The target is the ArnR1-like winged helix-turn-helix domain-containing protein from Archaeoglobus.

Target sequence: MRKSRMEIIFEILKNVEDGIGAKTRLMYASNLDWRNFSRYISFLEEEGFVVCSGDSYKLTEKGKLLLQKMREVAELFSSQAALKI

Starting minibinder sequence: GFRRFLRRARRGLRRLDGVVEGVKEAGLSDDVQEWVRKVRRKMHRLVRRIVRKVARLYAAGKVRAAERVSRAILAINKRVTELLAEIAQIPLSQ

Structure prediction before any mutation:
């Protein structure tokens, strides 16, 4: 029911991948208030998943790797529709 | 047939559970542990549902369909297990 913190992280990384890297735009796209967003984005930067360049966040290679693997997990559960035959 | 599928499905879930326990023992962040447990629960629910489907397919004489669905769920469980293990190896704070 409630999103886990990893799912929130996943949404932030997806938005950055989509080109939404400006801080305020990213906060709104991720449906977070300033306090929660500040905590998540600081964590992501400190852990090396994102970098801030020219007032915009971009994914590092580590961030791309995490996003890719989490996306595949989500897709595997979505693709079980083929098991409904 | 169905008994072999059940043994393989149960073995796959035991492997998944082992990876989840490894995440806990490694002391990864509470966020990672919470999400990994959520994925584990989703996989267990999916496997139980598909076990019932496979049983119905065999009972209806649809052996090829039962085998196709069996292979698919076993492959999904294996890949989810691998992905969780790989995510747990990404460095998160030292």
């Amino acid at each position: 029911m409630r999103k886990s913190r990893m799912e929130i992280i996943f949404e932030i990384l997806k938005n950055v991948e989509d080109g939404i890297g400006a801080k305020t735009r990213l906060m709104y796209a991720s449906n977070l208030d300033w306090r929660n967003f500040s905590r998540y984005i600081s964590f992501l930067e400190e852990e090396g998943f994102v970098v801030c360049s020219g007032d915009s966040y971009k994914l590092t290679e580590k961030g791309k790797l995490l996003l890719q693997k989490m996306r595949e997990v989500a897709e595997l559960f979505s693709s079980q529709a083929a098991l409904k035959i | 047939g169905f008994r072999r599928f059940l043994r393989r499905a149960r073995r796959g879930l035991r492997r998944l559970d082992g990876v989840v326990e490894g995440v806990k023992e490694a002391g990864l962040s509470d966020d990672v542990q919470e999400w990994v447990r959520k994925v584990r629960r989703k996989m267990h629910r999916l496997v139980r549902r598909i076990v019932r489907k496979v049983a119905r397919l065999y009972a209806a004489g649809k052996v090829r369909a039962a085998e196709r669905v069996s292979r698919a769920i076993l492959a999904i469980n294996k890949r989810v297990t691998e992905l969780l293990a790989e995510i747990a190896q990404i460095p998160l704070s030292q």

Every structure and binding change here comes from a computational model, and none is measured.

## Step 1: I to V at position 76

The binder's I76, in helix 3, only grazes the target's L76 and L83. With valine in place, the binder is predicted to match the starting design, which remains the baseline. V76 rests against the target's Q80, and the binder's S93 loses its hydrogen bond to target E47. The missing methyl group probably contributes little.

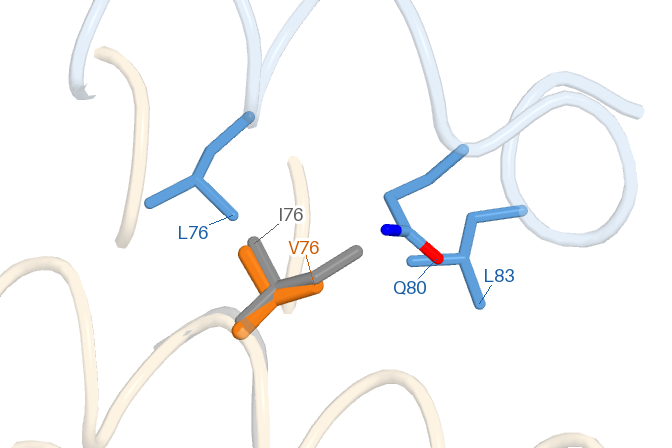
I to V at position 76, with the old side chain in gray, the new one in orange, and target L76, Q80 and L83 in blue. These views use one predicted model apiece and draw its polar contacts as dashes; the discussion ignores those that don't recur across predictions.

## Step 2: V to P at position 32

In helix 2, the binder's V32 sits against target M6. The proline variant's predicted binding parallels the baseline, so valine stays. Contact with M6 fades, and binder S93 again loses its hydrogen bond. Proline may be tolerated because it lies near the start of the helix, where it disrupts least.

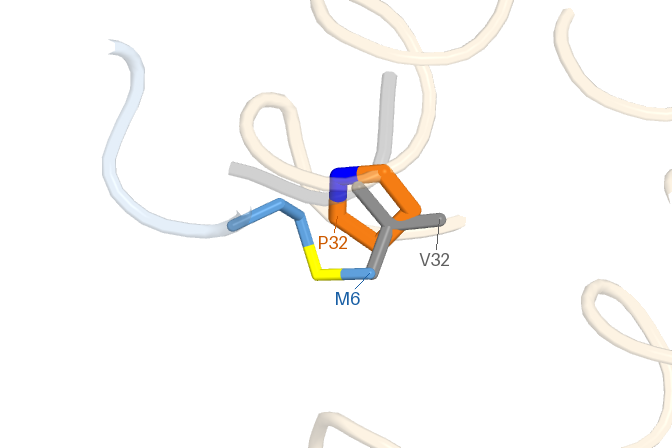
V to P at position 32, beside target M6.

## Step 3: W to S at position 35

The binder's W35, in helix 2, nestles among target M6, E7, M70 and V73. In this model, serine appears to leave the binder far worse at binding, and it is dropped. The variant cannot be placed reliably on the target, so its contacts are unknown. A small polar side chain likely leaves this mostly hydrophobic patch unfilled.

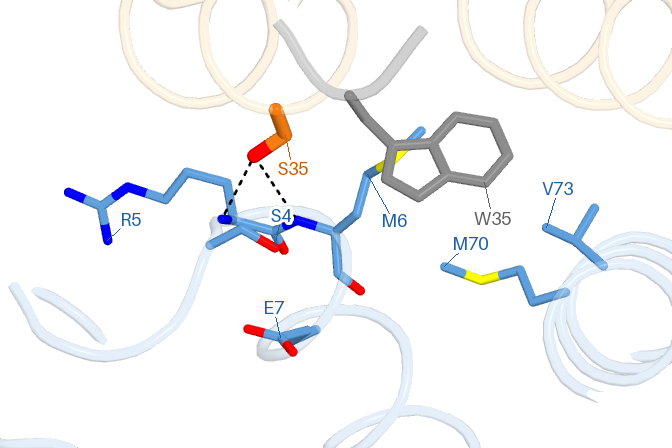
W to S at position 35, with target M6, E7, M70 and V73.

## Step 4: I to V at position 90

Late in helix 3, the binder's I90 touches target F49, K62, L65 and L66. Assessed with valine, the binder is predicted to perform like the baseline, which stands. V90 keeps only F49, and binder S93 loses its hydrogen bond. Isoleucine's extra reach seems dispensable here.

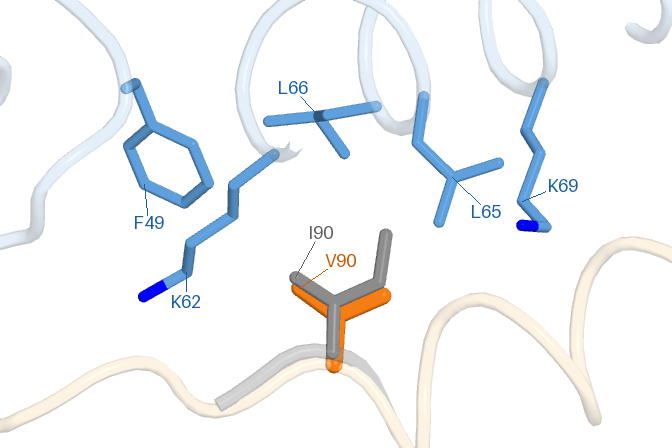
I to V at position 90, with target F49, K62, L65 and L66.

## Step 5: R to P at position 79

The binder's R79, in helix 3, forms a salt bridge with target E72 and leans on target L76. In this binder, proline sharply reduces predicted binding and is discarded. No dependable arrangement of the complex emerges. Proline cannot form the salt bridge, and in mid-helix it may also distort the backbone.

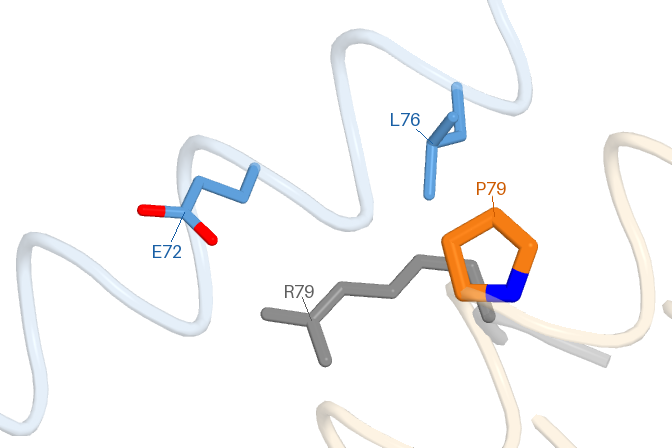
R to P at position 79, with target E72 and L76.

## Step 6: L to E at position 83

The binder's L83, in helix 3, lies against target K69, E72 and V73. The computed effect of glutamate is unfavorable for binding, so leucine stays. E83 still touches E72 and V73 and gains a salt bridge to K69, while binder R68 picks up target I85. However, the new negative charge sits close to that of E72. Repulsion and the loss of hydrophobic surface probably outweigh the gains.

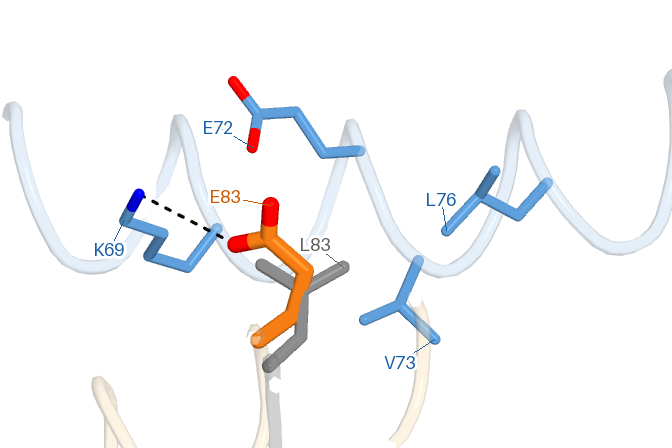
L to E at position 83, with target K69, E72 and V73.

## Step 7: R to V at position 79

This substitution again replaces the binder arginine that meets target E72 and L76. With valine in place, the binder is predicted to underperform the baseline by a wide margin, and arginine is kept. Its placement on the target is again uncertain. Valine and proline both lack arginine's charge and reach, and both suit helices less well, so either factor could explain the results.

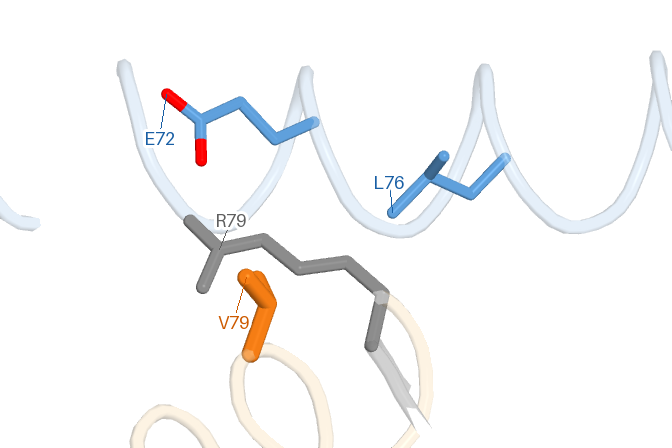
R to V at position 79, with target E72 and L76.

## Step 8: R to H at position 49

The binder's R49, in helix 2, brushes target Q80 and K84. The histidine variant's modelled binding parallels the baseline, and it is not adopted. H49 makes no lasting contact with the target, and binder S93 loses its hydrogen bond. The position seems peripheral in this design.

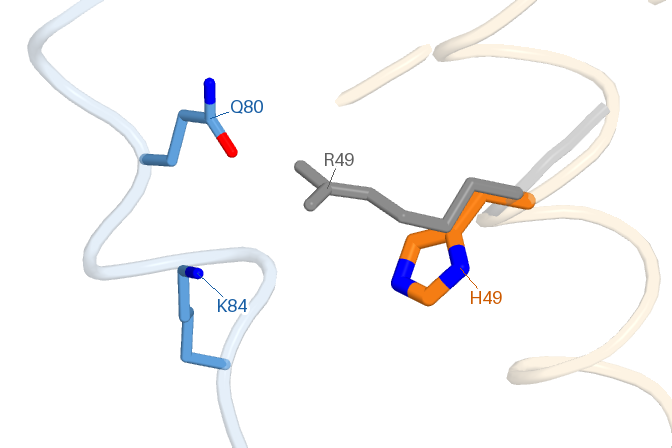
R to H at position 49, with target Q80 and K84.

## Step 9: K to F at position 42

The binder's K42, in helix 2, lies along target F77. In this model, phenylalanine appears to leave the binder much worse at binding, so lysine remains. F42 still touches F77, while binder I90 loses target F49. These contacts do not explain so large a drop.

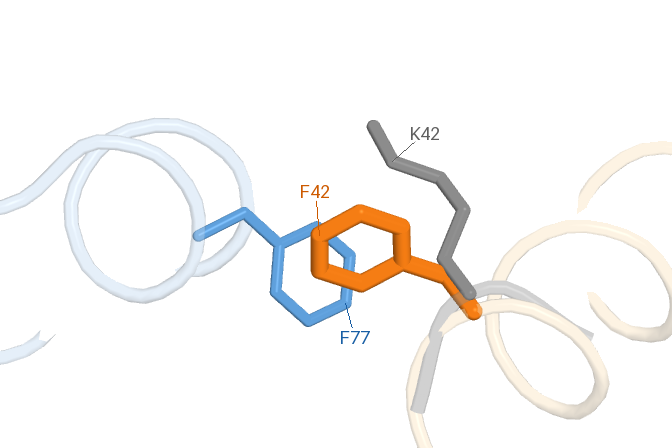
K to F at position 42, beside target F77.

## Step 10: W to M at position 35

Methionine now replaces the binder tryptophan that spans target M6, E7, M70 and V73. Assessed in the model, the binder underperforms the baseline, and tryptophan stays. M35 holds only M6 and M70. Among other shifts, binder K38 loses its salt bridge to target E7, though binder E34 gains one to target R5. Methionine costs less than serine, suggesting that hydrophobicity helps but cannot replace the broad ring.

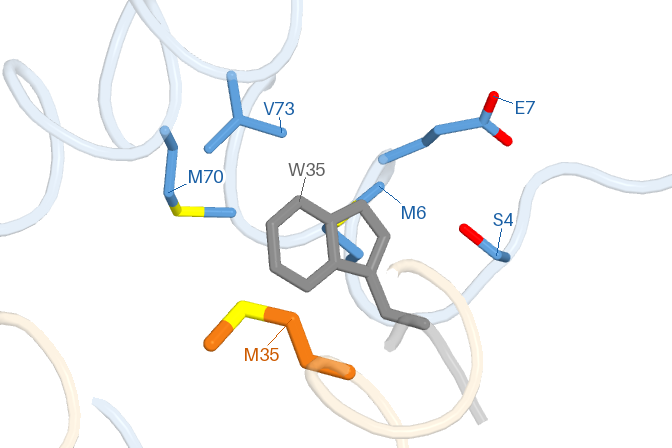
W to M at position 35, with target M6, E7, M70 and V73.

## Step 11: E to W at position 86

The binder's E86, in helix 3, forms a salt bridge with target K69. Tryptophan here reduces predicted binding and is set aside. W86 touches target L65, L66 and K69 but cannot pair with the lysine's charge. Distant salt bridges from binder D31 and K38 to target R5 and E7 also disappear. The added surface apparently fails to repay those losses.

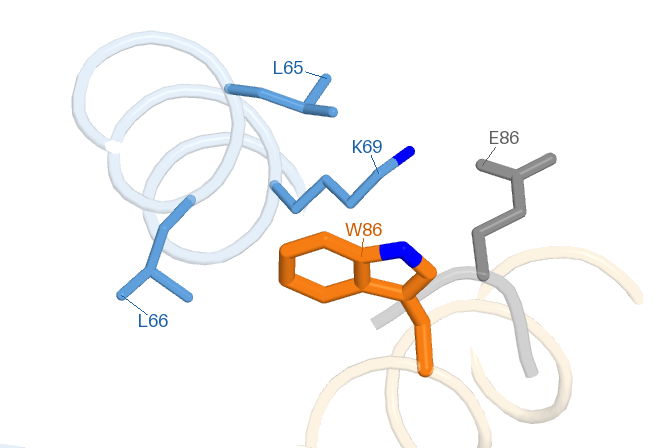
E to W at position 86, with target L65, L66 and K69.

## Step 12: L to F at position 46

The binder's L46, in helix 2, contacts target F77 and Q80. The computed effect of phenylalanine is neutral for binding, leaving the baseline unchanged. F46 keeps F77 and reaches target I85, but binder I50, K53 and I73 each lose an interaction with target L83. The gains and losses may cancel.

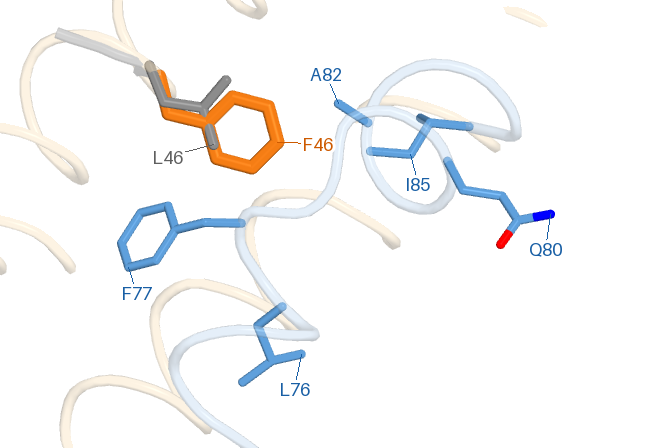
L to F at position 46, with target F77, Q80 and I85.

## Step 13: I to M at position 73

The binder's I73, in helix 3, rests on target L83. With methionine in place, the binder is expected to match the baseline, so isoleucine stays. M73 only skims that leucine. Binder K53 gains a hydrogen bond to the backbone of target I85, while the binder's C-terminal end loses contacts with target F49 and E47. A close fit at position 73 seems unnecessary.

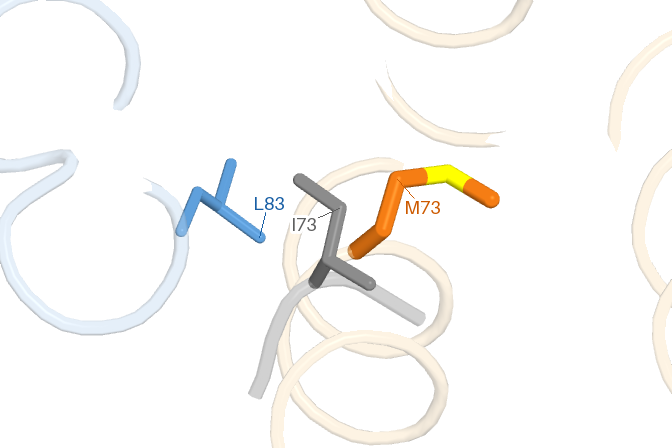
I to M at position 73, beside target L83.

## Step 14: D to Y at position 31

Near the start of helix 2, the binder's D31 forms a salt bridge with target R5. The tyrosine variant's predicted binding far outperforms the baseline, and it becomes the new baseline.

Y31 stays against R5 and extends to target M6, I9, Y40 and F43. Binder E34 takes over the salt bridge to R5 and hydrogen-bonds to its backbone, while binder R49 gains a hydrogen bond to target Q80. The ring likely helps by covering a hydrophobic, partly aromatic patch beyond aspartate's reach, while a neighbor keeps the arginine paired.

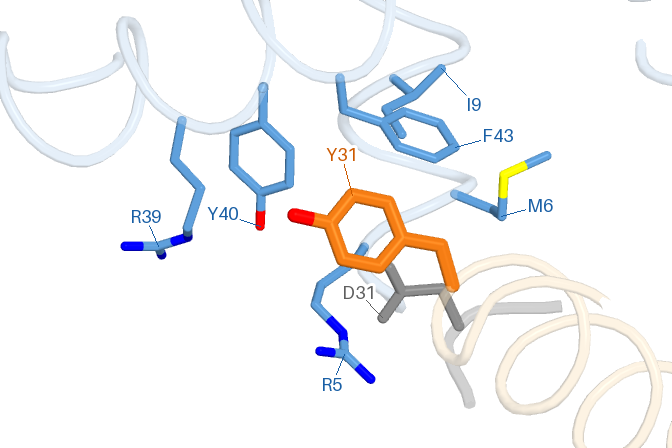
D to Y at position 31, with target R5, M6, I9, Y40 and F43.

## Step 15: P to F at position 91

Near the end of helix 3, the binder's P91 touches target K62 and hydrogen-bonds to it through the backbone. In this binder, phenylalanine greatly boosts predicted binding, and it joins Y31 in the baseline.

F91 settles among target M6, F43, E47, F49 and L66. The backbone of binder S93 now bonds to K62, though binder I90 gives up L66. Because Y31 also touches M6 and F43, the two rings probably cover adjoining parts of one hydrophobic surface from different helices.

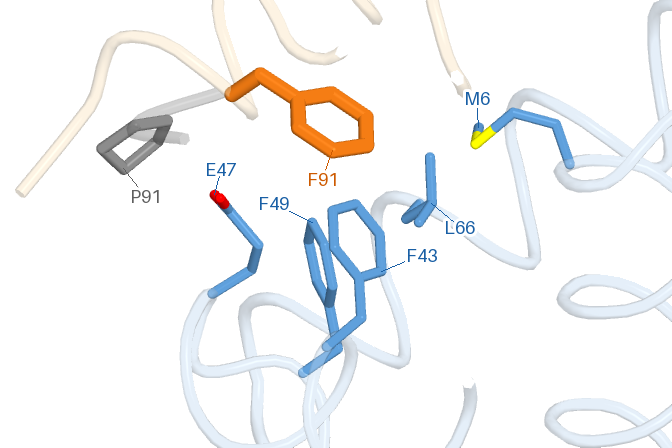
P to F at position 91, with the old binder overlaid on the new pose beside target M6, F43, E47, F49 and L66.

## Step 16: I to M at position 73

This substitution returns with Y31 and F91 present, and binder I73 still against target L83. Its computed effect is neutral for binding, and it is not kept. M73 has no stable target contact. Binder K53 gains contacts with target I85, while binder V32, R68 and A72 lose contacts of their own. Position 73 again seems to matter little.

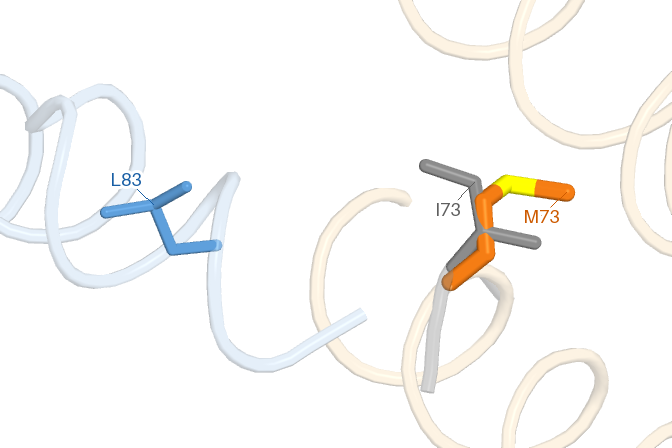
I to M at position 73, next to target L83.

## What the predictions favor

The best design combines D to Y at position 31 with P to F at position 91. Its interface is confidently modelled, and it is predicted to bind far better than the start.

Final sequence: GFRRFLRRARRGLRRLDGVVEGVKEAGLSDYVQEWVRKVRRKMHRLVRRIVRKVARLYAAGKVRAAERVSRAILAINKRVTELLAEIAQIFLSQ

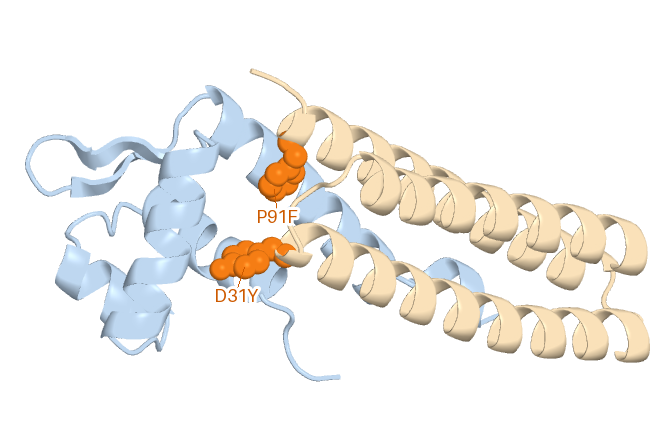
The final complex, with the target in pale blue, the binder in pale orange and the substituted side chains as orange spheres.

The predictions favor large aromatic side chains at binder positions 31, 35 and 91, all gathered around target M6. Y31 and F91 cover the surface around target F43, while W35 reaches target M70 and V73. Along binder helix 3, they favor arginine at 79 facing target E72, leucine at 83 against target V73, and glutamate at 86 facing target K69. Binder positions 32, 46, 49, 73, 76 and 90 tolerate the substitutions tried, without predicted gain.

The model argues against shrinking binder W35, putting proline or valine at 79, or placing an acid at 83. Aromatic bulk is also disfavored at binder positions 42 and 86, where the original charged residues fare better. Added rings are favored where they reach the hydrophobic patch around target M6 and F43.